# An antibody Fv on the helical face of a DUF86 protein

The surface covered by the binder lay in the C-terminal part of a DUF86 domain-containing protein from Brevundimonas. Helices and a connecting loop formed a patch of hydrophobic side chains there, bordered by acidic and basic ones. All structures and binding outcomes described here came from computation, and none was measured.

Target sequence: MEAQRTGRGHRGRPGPPRRRRRSRHDASGKLGLYEQRPGAAVIEPAFVNLLRDIRDYAAEAVETVGDRSAEDILSERMREHSVLRTTQIVGEASAQLLKLQPEGFPGVELREATRFRNILVHGYGKIRMDSVVAIVRDDLPRLIAAVDALLSETHP

Starting Fv: VH: QVQLVQSGAEVKKPGASVKVSCKVSGYTITRYDIHWVRQAPGKGLEWMGGFYSFRGKTIYAQKFQGRVTMTEDTSTDTAYMELSSLRSEDTAVYYCATNESWLGFPSEGSPWGRGTLVTVSS VL: QSALTQPPSASGSPGQSVTISCTGTSSDVGDFILVSWYQQHPGKAPKLMIYEDSKRPSGVPDRFSGSKSGNTASLTVSGLQAEDEADYYCSSLIISKRINVFGTGTKVTVL

Co-folded model of the target and the binder:
């Protein structure tokens, strides 16, 4: 039952469709929407937007990598830039979500994505494209599935 | 707190196999890469292998390729390391340890087990 | 096989500082990007003292500091105390191969 409900919906273009949301950062500092809160499963609109960014950009990174080798990715500048930028956006959104919800969400690897982004941003020689490809191929699908599950729980 | 609880000490004869267990307590095992490190008496730390983010694949140190098998049972949150064809130089303390699951680097709260002494003697 | 080289020993008097180096081979330059340091007392499991070159886990005193310059990482233990007498190991990942590497180890003696 602890399926999350009634949150809603990030749409991007329109103004925030603020429906019905209680601050989760008041005195509670709380467990987010999953733990021992039998009331409505309501996620702040900012959480939903960040979760959707994670899902969408992670999915784009996965698609861009496909079955390509790191050498194939590096051979085309547009593809290389897309992989690096989409994975950085995933990490940036994860970091921002952790600022808003420091305990994170069960099974959602936000700290891992944040750490990866920090390494990507800080430079040359810290991580090679074959490691980026491995993370995109092996870890991002797991993150996408966890985010999808969380977003589905908030859909009435 | 996350803890790694290892199985007890074992005494084995040359040619036998040993299977050491490492149970993750406090979290599910899928949150961590579990790797195995051994230390012979008076010697340094020696990495044996671990699970990294290549689709459930395990990477073994070349020295142990062909003799070691590392597995996980997600229903019991337990990792296993099995070393076969034991020799006296395999006498060591065997540790399980954790790394962050994406990059394989340790982070805050990356615990080690207490170690399992395996003694190989005639 | 790649290695991280440490001096076999280092010593200092109580209150002094000791610095331990950890150097990768030239064939691995650029592959050792995030260095960790472990402390190990006799009969005990290694304890993480430094990760990501210079970060301290909660509960590790600030007299332990890590740094990295070029292909050499350093652990400095300032204000030496008797309990700092232990073996110290650096460690890193060979990113291109996903292989962990430990340093050769340094025995620190407090005189």
């Amino acid at each position: 039952m602890e399926a999350q409900r009634t949150g809603r919906g990030h749409r991007g273009r329109p103004g925030p469709p603020r429906r019905r949301r209680r601050s989760r950062h008041d005195a509670s500092g709380k467990l987010g929407l999953y733990e021992q809160r039998p009331g409505a499963a309501v996620i702040e609109p900012a959480f939903v937007n960040l979760l959707r960014d994670i899902r969408d950009y992670a999915a784009e990174a996965v698609e861009t990598v496909g079955d390509r080798s790191a050498e194939d990715i590096l051979s085309e500048r547009m593809r290389e830039h897309s992989v690096l930028r989409t994975t950085q956006i995933v990490g940036e959104a994860s970091a921002q979500l952790l600022k808003l919800q420091p305990e994170g969400f069960p099974g959602v690897e936000l700290r891992e994505a944040t750490r990866f982004r920090n390494i990507l941003v800080h430079g040359y020689g810290k991580i090679r494209m074959d490691s980026v490809v491995a993370i995109v191929r092996d870890d991002l699908p797991r993150l996408i599935a966890a985010v999808d599950a969380l977003l589905s729980e908030t859909h009435p | 707190q996350v803890q790694l609880v290892q199985s007890g000490a074992e005494v084995k004869k040359p040619g036998a196999s040993v299977k050491v267990s490492c149970k993750v307590s406090g979290y599910t095992i899928t949150r961590y890469d579990i790797h195995w490190v051994r230390q012979a008496p008076g010697k340094g730390l020696e990495w044996m292998g671990g699970f990294y983010s290549f689709r459930g694949k395990t990477i073994y140190a070349q020295k142990f390729q062909g003799r070691v098998t590392m597995t996980e049972d997600t229903s019991t949150d337990t990792a296993y390391m099995e070393l076969s064809s034991l020799r006296s130089e395999d006498t060591a303390v065997y540790y399980c340890a954790t790394n962050e699951s994406w990059l394989g680097f340790p982070s805050e709260g990356s615990p080690w087990g207490r170690g399992t002494l395996v003694t190989v003697s005639s | 096989q790649s290695a991280l080289t440490q001096p076999p020993s280092a010593s200092g008097s109580p209150g002094q500082s000791v610095t331990i180096s950890c150097t990768g081979t030239s064939s691995d330059v650029g592959d050792f990007i995030l260095v960790s340091w472990y402390q190990q007392h006799p009969g005990k499991a290694p304890k993480l003292m430094i990760y990501e070159d210079s970060k301290r886990p909660s509960g590790v005193p600030d007299r332990f500091s890590g740094s990295k310059s070029g292909n050499t990482a350093s652990l400095t233990v300032s204000g030496l105390q008797a309990e700092d007498e232990a073996d110290y190991y650096c460690s890193s990942l060979i990113i291109s191969k996903r292989i962990n590497v430990f340093g050769t180890g340094t025995k620190v003696t407090v005189l």

Binder residues carry the prefix HC (heavy chain) or LC (light chain), and unprefixed residues belong to the target. Numbering runs sequentially along each chain and follows no antibody scheme.

In the starting model, HC W102 of CDR-H3 lay against A113, F116, I135, L140 and L143 and hydrogen-bonded to E109. CDR-H2 met D138, while the light chain covered I119 and the stretch around R128. Each mutant was built from the best design so far, the incumbent, and compared with it.

## Charged side chains around the patch

HC R55H, in CDR-H2, left the Fv about as likely to bind, by the model. The arginine had formed a salt bridge with D138. Histidine kept touching D138 without the bridge, and LC I33 lost contact with K126. This charge pair therefore seemed dispensable, perhaps because water competes well for exposed charges. The starting design remained the incumbent.

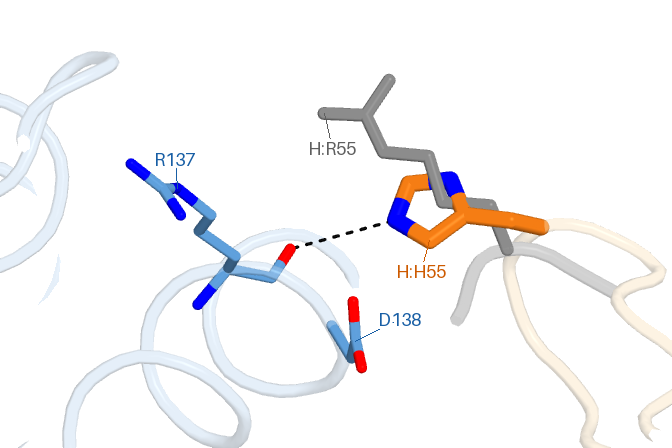
HC R55H near target R137 and D138, with the old binder laid onto the new pose; in close-ups the old side chain is gray, the new one orange and the target's residues blue. Here and below, any dashes link polar atoms that lie close in one sampled model; the text counts only contacts that most of the models share.

With HC R31M, in CDR-H1, the model judged binding less likely, and the swap was dropped. The arginine had made no consistent contact with the target, yet the methionine mutant could not be placed reliably. The contacts did not explain the loss.

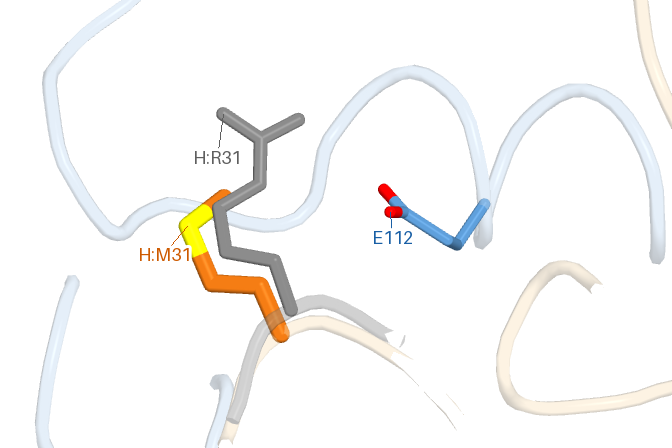
HC R31M near target E112, with the mutant laid onto the earlier design's pose.

The CDR-L2 swap LC E52Q also lowered the predicted chance of binding and was discarded. Glutamate had rested against R115 and formed a salt bridge with it, whereas the mutant's position on the target was uncertain. Glutamine has nearly the same shape but no charge, which suggested that the negative charge mattered here.

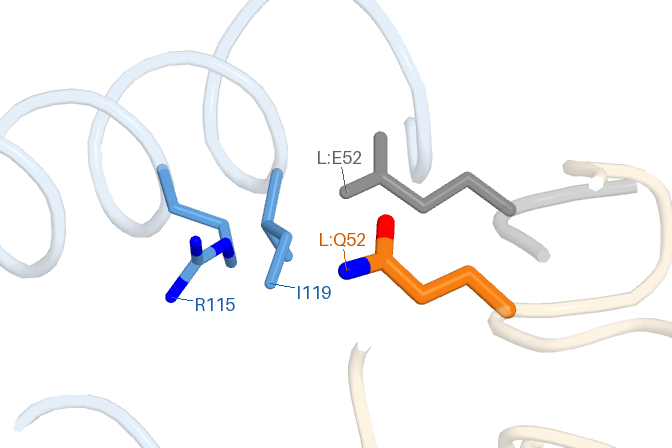
LC E52Q with target R115 and I119.

## CDR-H3 at the center of the interface

HC E100S made the Fv more likely to bind, by the model. Glutamate had touched R115 but also sat near E112, acid beside acid. Serine hydrogen-bonded to both residues, the binder settled into a different position, and the backbone of HC W102 gained a hydrogen bond to E112. A neutral hydroxyl can both donate and accept hydrogen bonds, so it probably suited these oppositely charged neighbors while relieving the repulsion. This mutant became the incumbent.

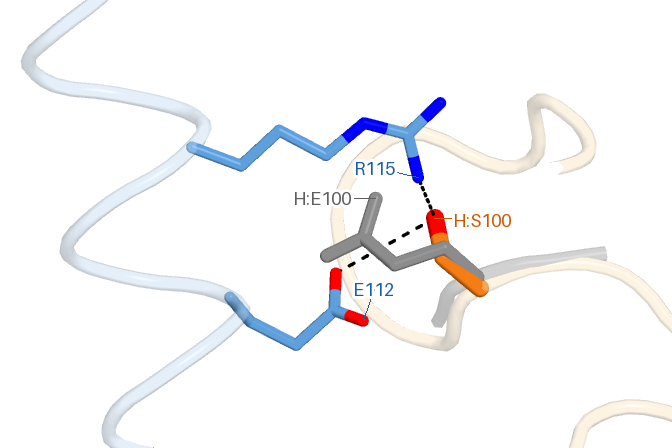
HC E100S with target E112 and R115.

Three residues along, HC L103Y was far less likely to bind in the prediction and was rejected. Leucine had nestled against R115, F116 and I119; with tyrosine, the model found no dependable arrangement. The larger, rigid ring and its polar tip may have been a poor fit for this mostly nonpolar spot.

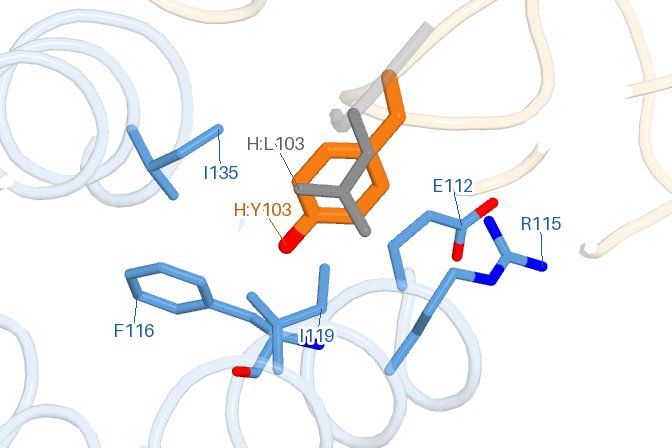
HC L103Y among target E112, R115, F116, I119 and I135.

## The light-chain loops

In CDR-L3, LC S96R reduced the modelled likelihood of binding. Serine had touched D130. Arginine formed a salt bridge with that aspartate, but it also pressed against the positively charged R128, and the binder moved. Repulsion or bulk may have outweighed the new bridge. Serine was kept.

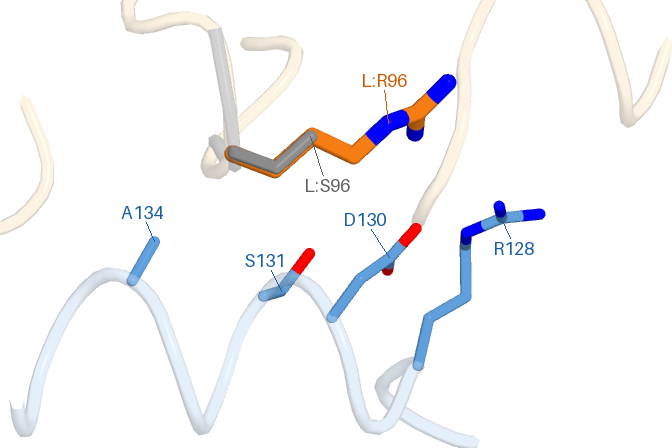
LC S96R with target R128, D130, S131 and A134.

The model saw essentially no change in the chance of binding for LC L34W, in CDR-L1. Leucine had touched I119. Tryptophan kept that contact and reached R115, while LC I33 also met I119. The site evidently had room for a large ring, but the added contact brought no clear benefit, and the incumbent stood.

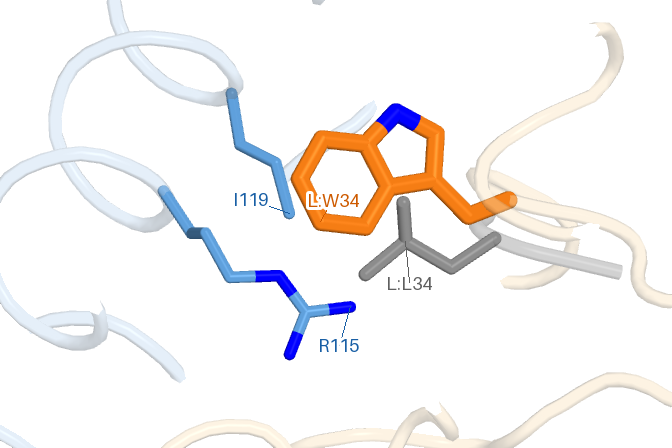
LC L34W with target R115 and I119.

LC S96Q gave a mutant predicted to be less likely to bind, so it was set aside. Glutamine leaned against R128 in place of serine's contact with D130, and the binder again moved. Since neutral glutamine and charged arginine both did worse, side-chain length was a better shared explanation than charge.

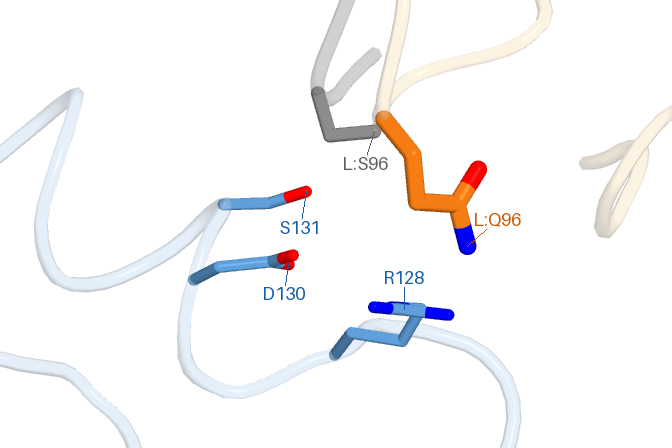
LC S96Q near target R128, D130 and S131, with the old binder laid onto the new pose.

Predicted binding became far less likely with LC E52G, which was not retained. Glycine removed the side chain that had paired with R115, and the complex could not be modelled with confidence. Together with the glutamine mutant, this pointed to a need for the carboxylate. The steeper drop may have reflected lost bulk or a looser backbone as well.

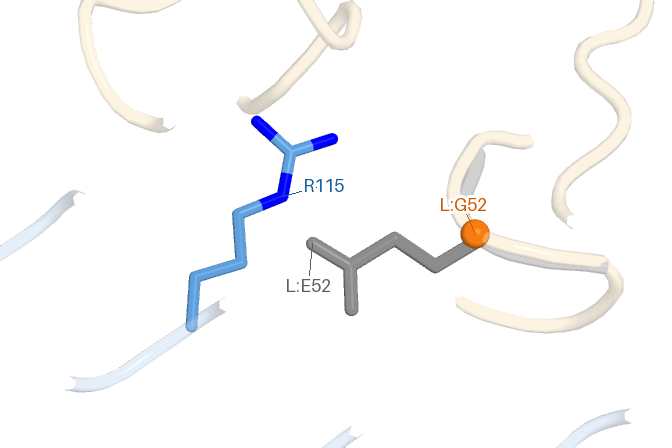
LC E52G near target R115, with the mutant laid onto the earlier design's pose.

## The rim and the loops behind it

The paired CDR-H2 swaps HC F54W and HC R55I left the Fv less likely to bind, by the model. Tryptophan lay against R142 as phenylalanine had, and isoleucine touched D138 as arginine had. However, the binder changed position, and the backbone hydrogen bond from HC W102 to E112 disappeared. The rim swaps may thus have disturbed the center, although their effects could not be separated. Neither was carried forward.

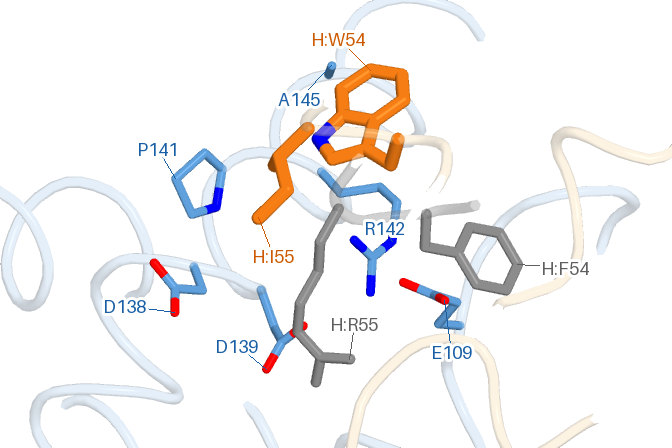
HC F54W and HC R55I with target E109, D138, D139, P141, R142 and A145.

LC I94D, in CDR-L3, raised the predicted likelihood of binding. Isoleucine had had no lasting contact with the target, whereas aspartate formed a salt bridge with R128 as the binder adjusted its position. The gain plausibly came from replacing an unengaged hydrophobic side chain with a short acid within reach of an arginine. The mutant took over as incumbent.

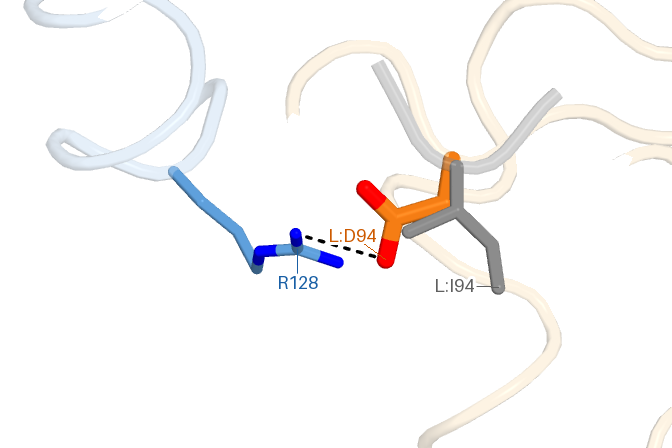
LC I94D with target R128.

By the model, the CDR-H3 swap HC S107T made binding more likely too, and it joined the incumbent. Serine had hydrogen-bonded to R115; threonine rested against that arginine without the bond. Its extra methyl group may have improved the fit or steadied the loop, though the contacts alone did not settle why the exchange helped.

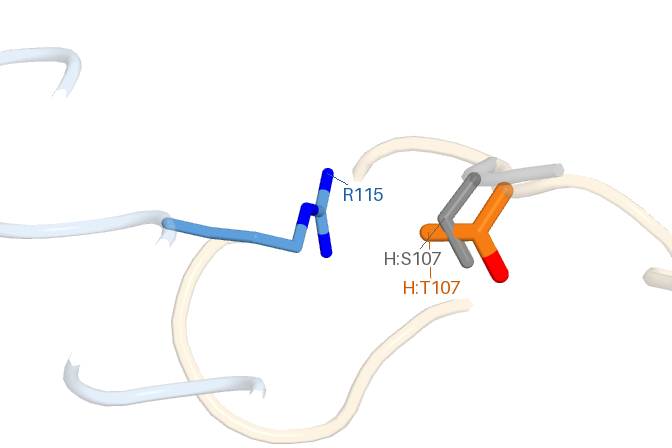
HC S107T with target R115.

Combining HC D33N in CDR-H1 with HC S100G in CDR-H3 made the mutant far less likely to bind, according to the model. Neither residue at HC position 33 consistently reached the target. Glycine gave up serine's hydrogen bond to R115 and only grazed E112. Although LC S96 gained contact with S131, the hydrogen bonds between the HC F54 backbone and R142, and between LC D31 and the R128 backbone, were lost. The missing hydroxyl and a more flexible CDR-H3 were plausible causes, but the pair did not isolate either swap. Both were dropped.

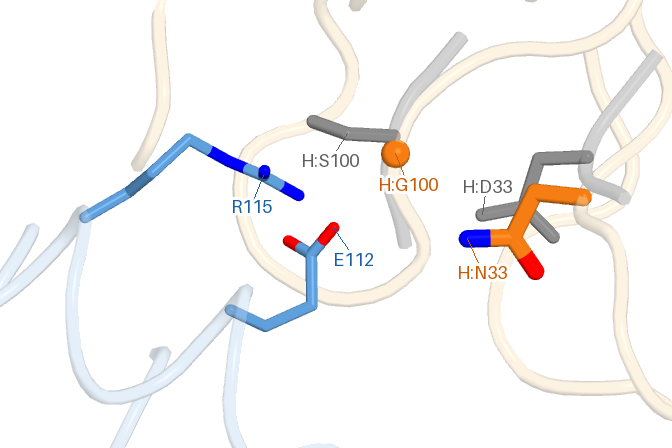
HC S100G and HC D33N with target E112 and R115.

HC D33N together with LC L93G, in CDR-L3, was more likely to bind in the model, and both swaps entered the incumbent. Neither position engaged the target consistently, before or after. The binder shifted, with LC D31 gaining a salt bridge to R128 and HC R55 losing one to D139. The benefit was presumably indirect, perhaps through loop shape, and could not be credited to either swap alone. The result also suggested, without proving it, that HC S100G had been the more damaging member of the previous pair.

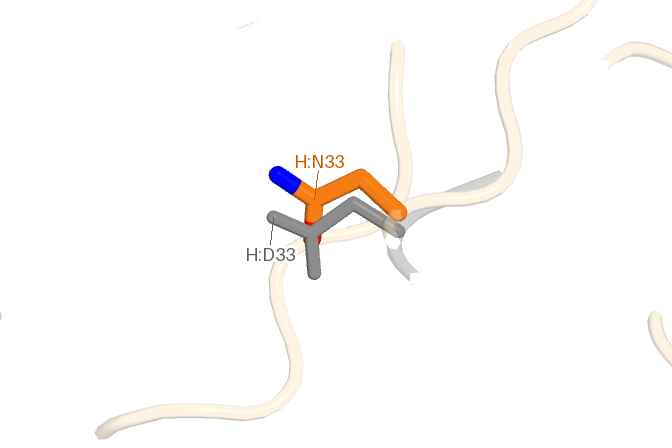
HC D33N, with the old binder laid onto the new pose and no target residue close enough to be drawn.

## The interface as a whole

The best design overall carried HC D33N, HC E100S, HC S107T, LC L93G and LC I94D. By the model, it was far more likely to bind than the starting Fv, and its interface was predicted with confidence.

Final Fv: VH: QVQLVQSGAEVKKPGASVKVSCKVSGYTITRYNIHWVRQAPGKGLEWMGGFYSFRGKTIYAQKFQGRVTMTEDTSTDTAYMELSSLRSEDTAVYYCATNSSWLGFPTEGSPWGRGTLVTVSS VL: QSALTQPPSASGSPGQSVTISCTGTSSDVGDFILVSWYQQHPGKAPKLMIYEDSKRPSGVPDRFSGSKSGNTASLTVSGLQAEDEADYYCSSGDISKRINVFGTGTKVTVL

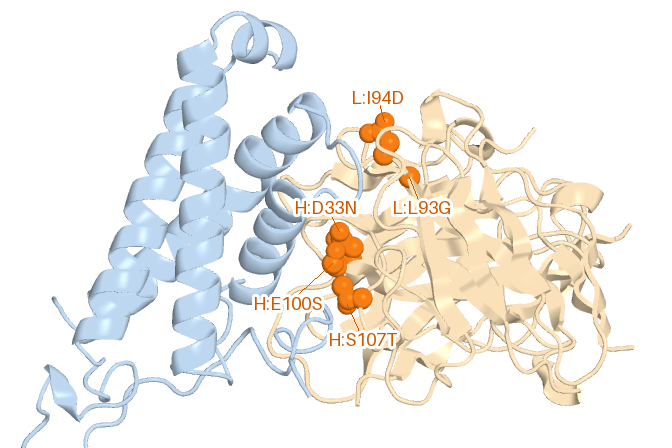
The whole final complex, with the target pale blue, the binder pale orange and side chains that differ from the start shown as orange spheres.

At the center, the predictions favored a compact aliphatic side chain at HC L103, against R115 and I119. Beside it, HC W102 covered F116, I135, L140 and L143 and hydrogen-bonded to E109. That tryptophan appeared to anchor the interface, although no swap tested it.

Around this core, the predictions favored acids facing the target's arginines: LC E52 opposite R115, and LC D94 alongside LC D31 opposite R128. They also favored small hydroxyl side chains, with serine at HC 100 near E112 and R115, threonine at HC 107 against R115, and serine at LC 96 by R128, D130 and S131. HC R55 and LC R98 paired with D138 in the final model, though histidine at HC 55 had been tolerated earlier, as had tryptophan at LC 34.

The changes to avoid, by these predictions, were an acid at HC 100, tyrosine at HC 103, long side chains at LC 96 and loss of the charge at LC 52. Methionine at HC 31 was also disfavored, as were the combinations of HC F54W with HC R55I and of HC D33N with HC S100G.